# A nanobody against a helical site on a bacterial GTP-binding protein

A helical surface that mixes glutamates and arginines with leucines and valines poses a chemical problem: a binder must cover the hydrocarbon without burying charges that lack partners. The target here was such a site on a bacterial GTP-binding protein, possibly a single domain of it. All structures and outcomes below were predicted, and none was tested experimentally.

Target: MTLEKHDLVHEFPEYRERIHTLKTQDAHFARLFAEYHELDHEIRRVEQELETPSDAVVEQLKQRRVRLKDELYRLLQAA

Starting nanobody: QVQLQESGGGLVQAGGSLRLSCAVSGITEPILVEYWYRQAPGKQRELVAIILRTGVTAYADSAKGRFTISRDNTKNTVYLQMDNLKPEDTAVYYCNATTRSDSYWGQGTQVTVSS

Computed backbone of the complex, before any changes:
Amino acid sequence: MTLEKHDLVHEFPEYRERIHTLKTQDAHFARLFAEYHELDHEIRRVEQELETPSDAVVEQLKQRRVRLKDELYRLLQAA
Amino acid sequence: QVQLQESGGGLVQAGGSLRLSCAVSGITEPILVEYWYRQAPGKQRELVAIILRTGVTAYADSAKGRFTISRDNTKNTVYLQMDNLKPEDTAVYYCNATTRSDSYWGQGTQVTVSS
Repeated sequence: MTLEKHDLVHEFPEYRERIHTLKTQDAHFARLFAEYHELDHEIRRVEQELETPSDAVVEQLKQRRVRLKDELYRLLQAA
Repeated sequence: QVQLQESGGGLVQAGGSLRLSCAVSGITEPILVEYWYRQAPGKQRELVAIILRTGVTAYADSAKGRFTISRDNTKNTVYLQMDNLKPEDTAVYYCNATTRSDSYWGQGTQVTVSS
């Protein structure tokens, strides 16, 4: 069973070039980008390793991922 | 060799507090996530709290508002601060550290909450 990825380029394909630009030129964006992708990887790891993961724990982590995604989107719009 | 050593368990009266520690040694890969689990007699092991490499934390409903997971990277130690303890918190508490390639468990520390 393949676990779902939330890669930022996949989420916002219309911003692919701008994502690349900001990753290399804006330290704040680069940090948030790295945090988002680390969190996504860790959520997938948690879901793989837990036989019966608590819905509350996973939901808390996913809510944090949404907040990061929203902030990254805001930065992409403003560029 | 990898070692996870829990400590800080014991007997405490209801309403009291304990701080559990999990000292980690021998892991050479970055630790991605650390967990506290607990298992009461006759029950399945349940997740209590998670701390991610990024510092993000999350808690089971039974622990929210009473328990706090934290990490001291200079000591390679994960903590579980447990406040306002209840008899239903009585269990063996286990820490787990998970890397990209492996998952490691401690031996457990007993927490007993008397009414």

Numbering is sequential along each chain, without an antibody scheme. All substitutions were in the binder, and each design was built on and compared with the working design, the best so far.

## CDR2 and the CDR3 contact with target R45

A58V+T98Y changed a CDR2 alanine nestled against target V57, Q60 and L61, and a CDR3 threonine resting on target R45. The binder was predicted to underperform the starting design. It could not be placed reliably, perhaps because one of the larger side chains lacked room.

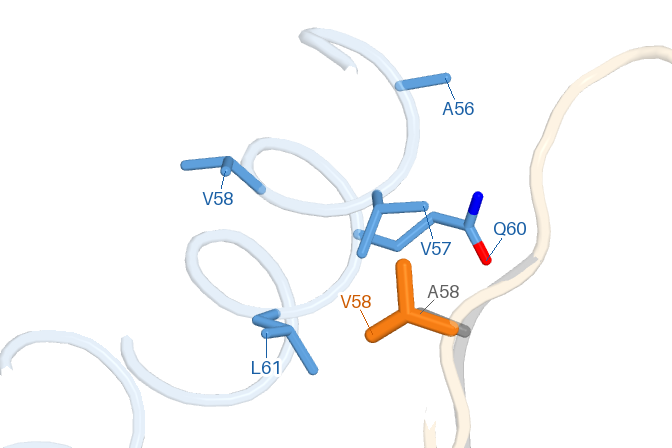
A58V overlaid on the earlier pose near target V57, Q60 and L61, with the old side chain gray, the new orange and target residues blue. Dashes in these pictures mark polar contacts in a single prediction; only those that persist from model to model count as bonds in the text.

A58F+T98S altered the same contacts with a large ring and a small hydroxyl side chain. The complex was likely looser, and its geometry was uncertain. Crowding at position 58 would fit both designs, though neither isolated it.

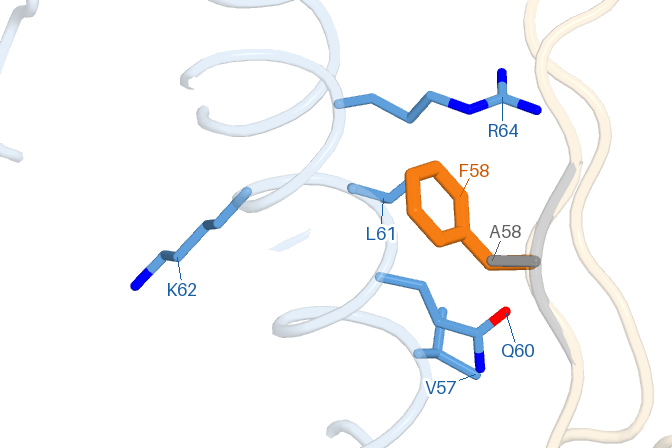
A58F overlaid on the earlier pose near target V57, Q60 and L61.

L52T+T99S replaced a CDR2 leucine touching target E42 and L61, and a CDR3 threonine whose backbone hydrogen-bonded to target R45. Predicted binding worsened, with no dependable pose. Threonine may have offered too little nonpolar reach at 52.

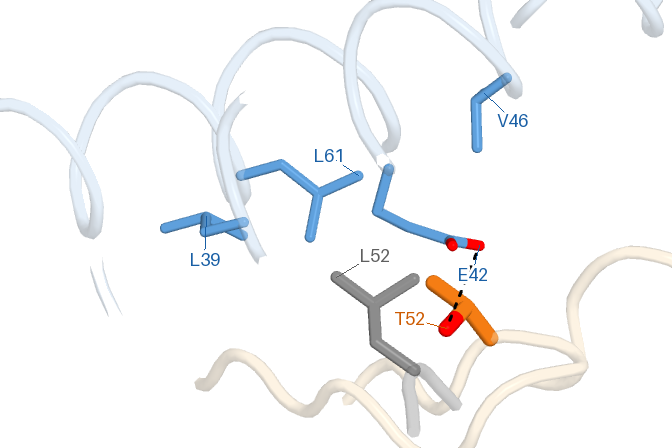
L52T beside target L39, E42, V46 and L61.

L52W+Y59N changed that leucine and a CDR2 tyrosine whose backbone bonded to target Q60. This design also fell short in prediction and found no clear placement. Tryptophan may have been too bulky.

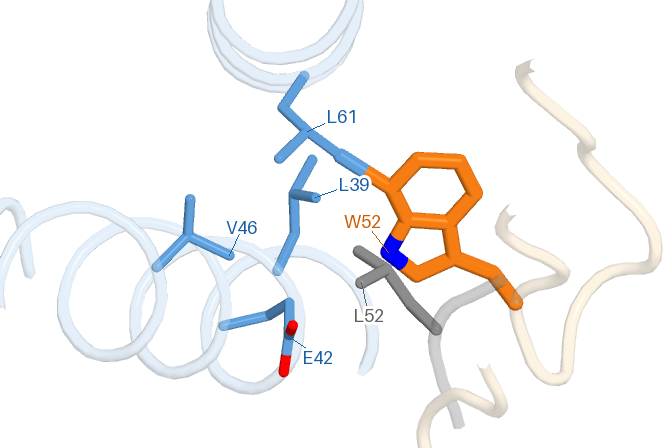
L52W beside target L39, E42, V46 and L61.

L52F+R100F put rings at the same leucine and at a CDR3 arginine whose backbone bonded to target R45. A looser complex was expected. Its pose was unresolved, though a rigid ring might again have fitted poorly at 52.

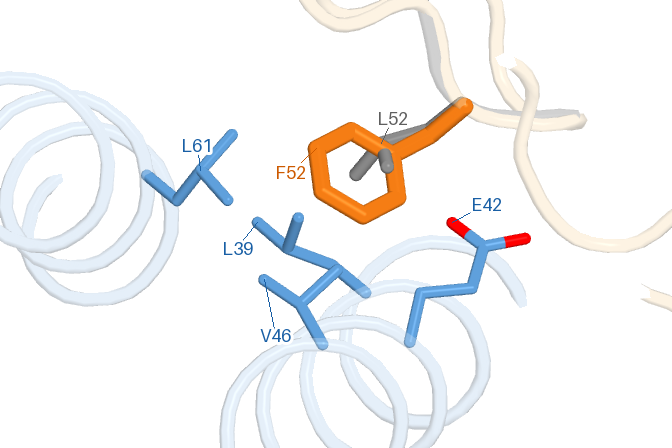
L52F overlaid on the earlier pose near target L39, E42 and L61.

I50P+T98E replaced a CDR2 isoleucine lying against target V57 and the threonine on target R45. The pair weakened predicted binding and left the pose uncertain. Proline, lacking a backbone NH, could have disturbed the strand.

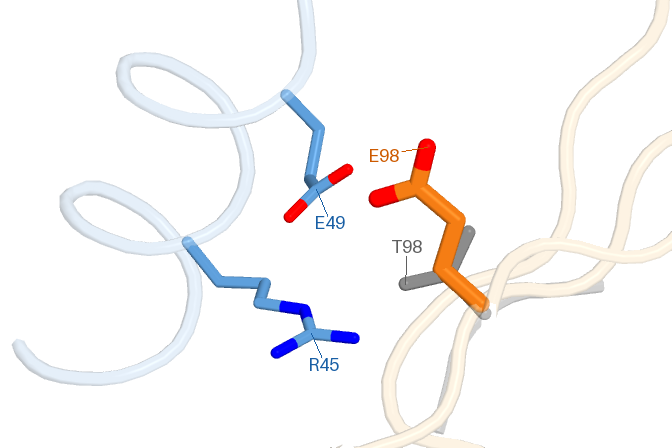
T98E overlaid on the earlier pose near target R45 and E49.

T98D+D102L moved a negative charge within CDR3, from a position grazing target R45 to one resting on it. The binder was predicted to do worse. No trustworthy pose emerged to show a salt bridge or explain the loss.

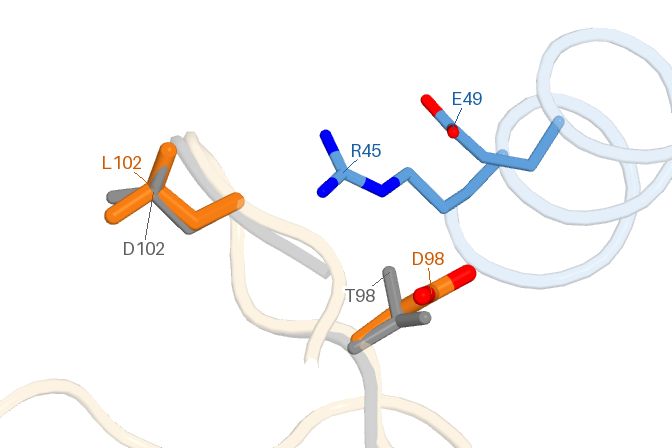
T98D+D102L overlaid on the earlier pose near target R45 and E49.

I50T+R53Y changed the isoleucine against target V57 and a CDR2 arginine that brushed target E38 and E42. The complex was likely looser, with no settled arrangement. Losing either nonpolar surface or a positive charge near the glutamates could have mattered. The starting sequence remained the working design.

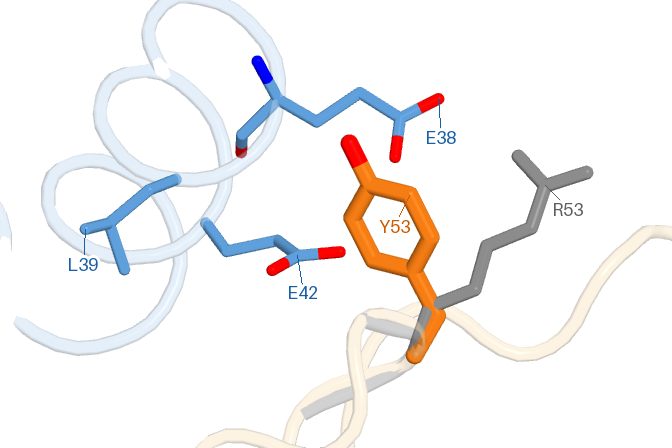
R53Y overlaid on the earlier pose near target E38, L39 and E42.

## The margins of the site

V56I+S103Q lengthened a CDR2 valine touching target R64 and a CDR3 serine with no lasting contact. Predicted binding improved, and both were carried forward. I56 now also reached target L39, and Q103 hydrogen-bonded to target E49. Binder Y35 gained a hydrogen bond to target E42, while binder I50 and T54 met target E42 and E35, respectively. The backbone bonds from binder T99 and R100 to target R45 were lost. Longer reach at both margins may have outweighed that cost.

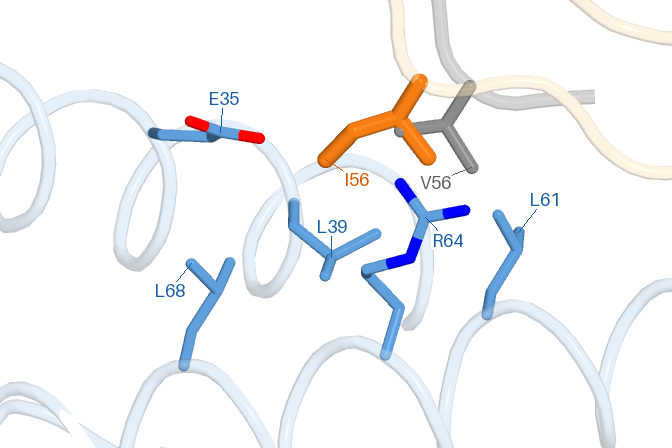
V56I beside target E35, L39, L61, R64 and L68.

T57I+T98S changed a CDR2 threonine without steady contact and the CDR3 threonine, now only skimming target R45. The binder was predicted to underperform the working design by a wide margin. It had no reliable pose, and the earlier contacts did not explain why.

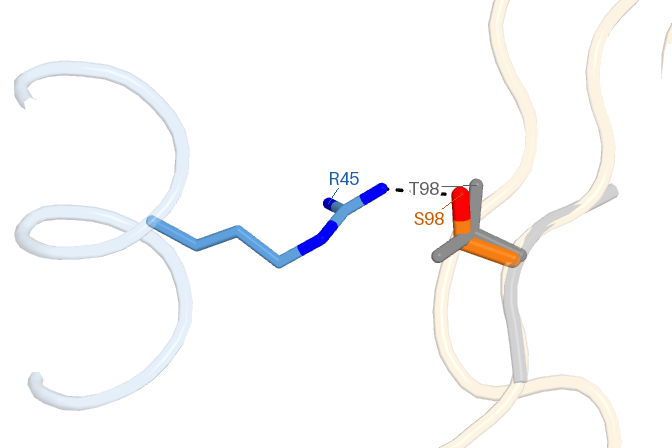
T98S beside target R45.

L32I+S101R replaced a CDR1 leucine grazing target R45 and a CDR3 serine without a regular partner. The complex was likely looser. I32 only brushed target E42 and R45, R101 found no steady partner, and binder I50 lost target E42. Branching nearer the backbone at 32 may have shifted the fit.

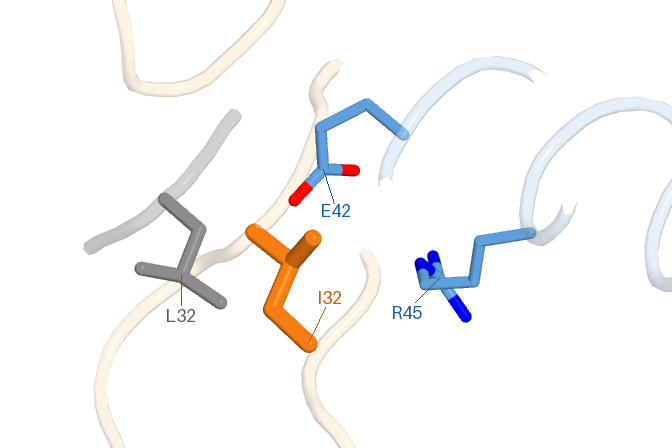
L32I beside target E42 and R45.

## Around target E38 and E42

V33A+L52M changed a CDR1 valine against target E42 and the CDR2 leucine, now against target L39 and E42. The pair strengthened predicted binding and joined the working design. Both kept their contacts, and M52 added target E38. Binder Y35 met target V46, framework Y37 hydrogen-bonded to target E49, and binder I50 traded target E42 for L61. A smaller residue beside a flexible one may have let the surfaces settle together.

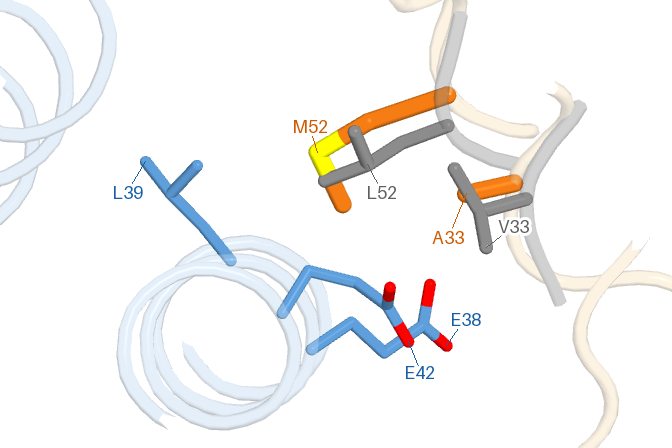
V33A+L52M beside target E38, L39 and E42.

L32I+R53W altered the leucine, now grazing target E38 and E42, and the arginine, now salt-bridged to target E38. The design underperformed in prediction. I32 lay more firmly against both glutamates and W53 touched and hydrogen-bonded to target E38. However, binder I56 lost target L39, and binder T98 lost a hydrogen bond to target E42. A neutral ring was plausibly a poor replacement for the charge pair.

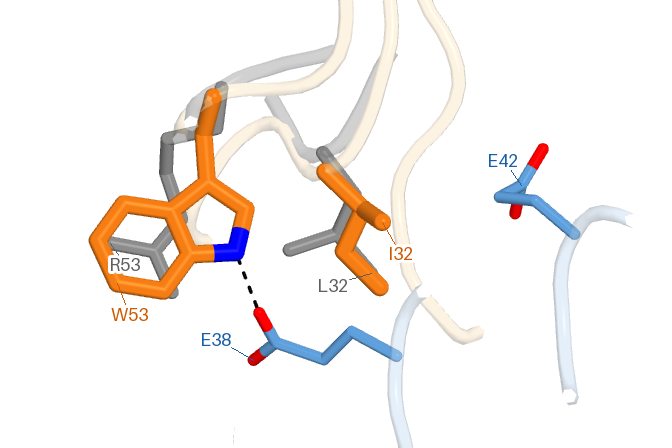
L32I+R53W beside target E38 and E42.

I56V+Y59P shortened the isoleucine touching target L39 and R64 and replaced the tyrosine whose backbone bonded to target Q60. The complex was likely much looser, and no convincing pose remained. Valine had been compatible with the starting pose, which cast more suspicion on proline's backbone constraints.

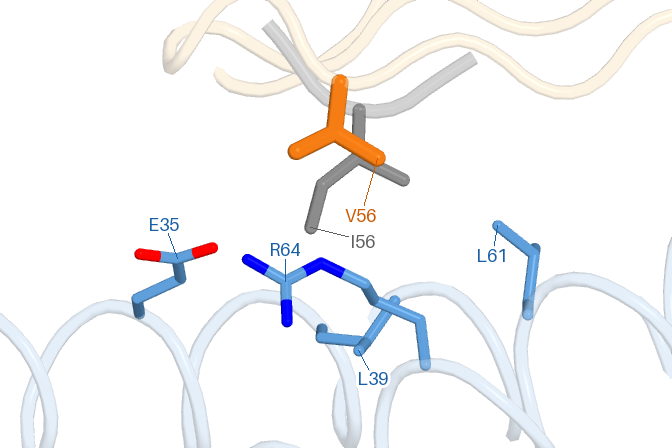
I56V overlaid on the earlier pose near target L39, L61 and R64.

T98S+S101R changed the threonine, which now bonded to target E42 and rested on R45, and the serine that still lacked a partner. Predicted binding improved, and both were kept. S98 retained the hydrogen bond but left target R45, which binder Q103 now touched; binder I56 lost target L39. R101 made no steady contact, though its charge may have suited the acidic surface. Each substitution had appeared in losing designs, so the partner substitution or the background probably mattered.

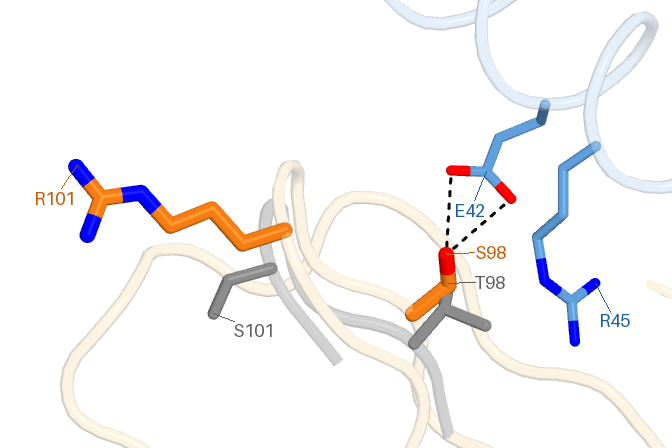
T98S+S101R beside target E42 and R45.

## The nonpolar patch and its charged rim

Y35S+I50P replaced the CDR1 tyrosine that bonded to target E42 and touched V46, and the isoleucine against target L61. The binder was predicted to fare far worse. It adopted a different pose, with S35 grazing target V57 and P50 lying against it. Removing both central side chains may have undone the original fit.

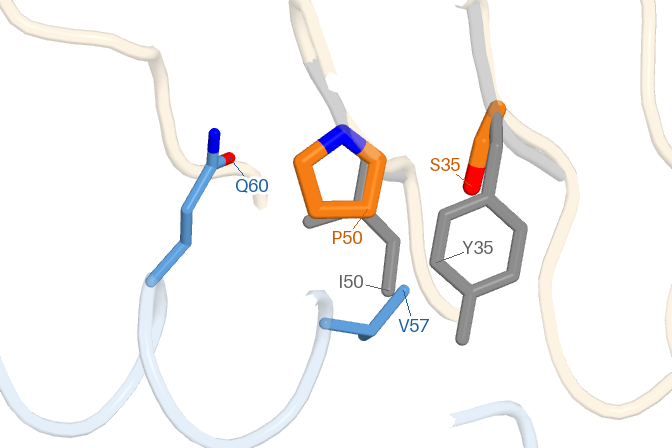
Y35S+I50P near target V57 and Q60, with the old binder overlaid on the new pose.

I50M+M52I swapped the isoleucine on target L61 with the methionine on target E38, L39 and E42. The complex was likely much looser. M50 added target V57, while I52 lost target E38. Composition was unchanged, so the placement of branched and flexible chains seemed important, though these small contact changes hardly explained so large a drop.

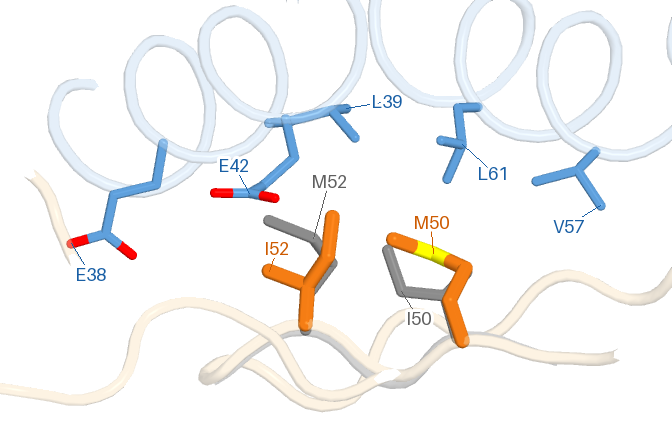
I50M+M52I beside target E38, L39, E42, V57 and L61.

R53N+Q103D replaced the arginine paired with target E38 and the glutamine resting on target R45. Predicted binding fell sharply, and the pose became indeterminate. Removing a positive charge and adding a negative one near target E49 probably suited this acidic face poorly.

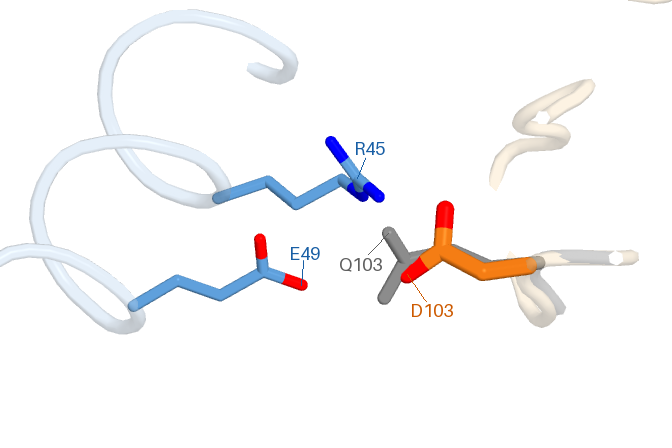
Q103D overlaid on the earlier pose near target R45 and E49.

L32W+D102R changed the leucine, now against target E38, and a CDR3 aspartate without steady contact. The binder was predicted to outperform the working design, and both were kept. W32 spread across target H37, E38 and H41, while R102 only brushed target R45. The broad ring may have covered more of the helix, and the charge reversal may have eased repulsion.

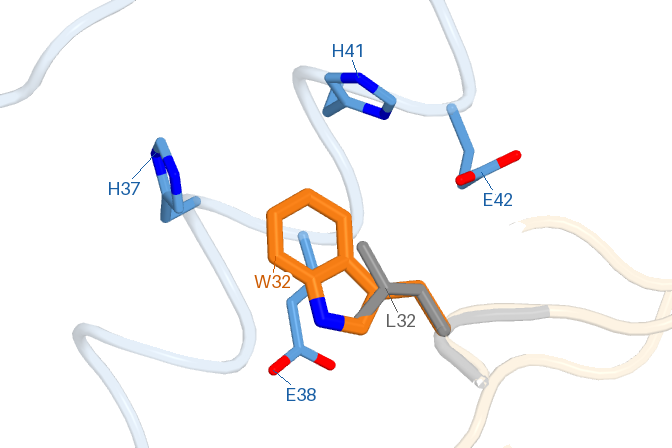
L32W beside target H37, E38, H41 and E42.

## What the target wants

That last design was the best overall, predicted to bind far better than the start and with a confidently modelled interface. It carried L32W+V33A+L52M+V56I+T98S+S101R+D102R+S103Q.

Final nanobody: QVQLQESGGGLVQAGGSLRLSCAVSGITEPIWAEYWYRQAPGKQRELVAIIMRTGITAYADSAKGRFTISRDNTKNTVYLQMDNLKPEDTAVYYCNASTRRRQYWGQGTQVTVSS

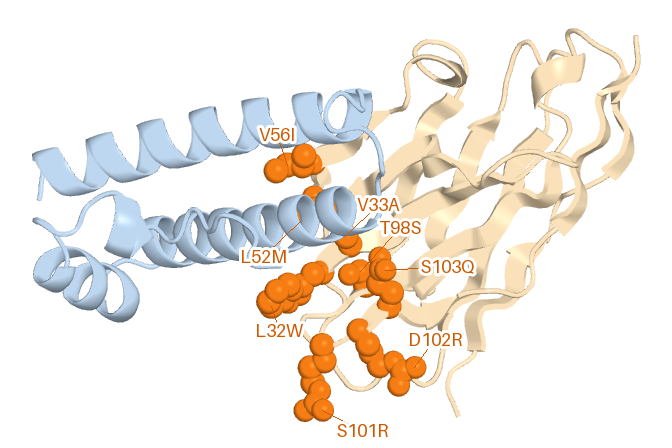
The final complex, with the target pale blue, the binder pale orange and side chains differing from the start as orange spheres.

Substitutions always came in pairs, so preferences at single positions remain inferences. The predictions favored nonpolar cover for target L39, V46, V57 and L61, supplied by binder L47, I50, a flexible M52 and a small A58. At the margins, they favored a broad ring at binder 32 against target H37 and H41, isoleucine at 56 against target R64, and glutamine at 103 against target R45.

The target's glutamates were best served by hydrogen-bond donors and positive charge: binder R53 for E38, binder Y35 and S98 for E42, and binder Y37 for E49. Backbone bonds ran from binder Y59 to target Q60, from binder T99 to target R45, and from binder R100 to target H41 and R45.

The predictions disfavored designs with proline at binder 50 or 59, larger residues at 58, rings or β-branched residues at 52, loss of Y35 or R53, or new acidic side chains in CDR3, even beside target R45.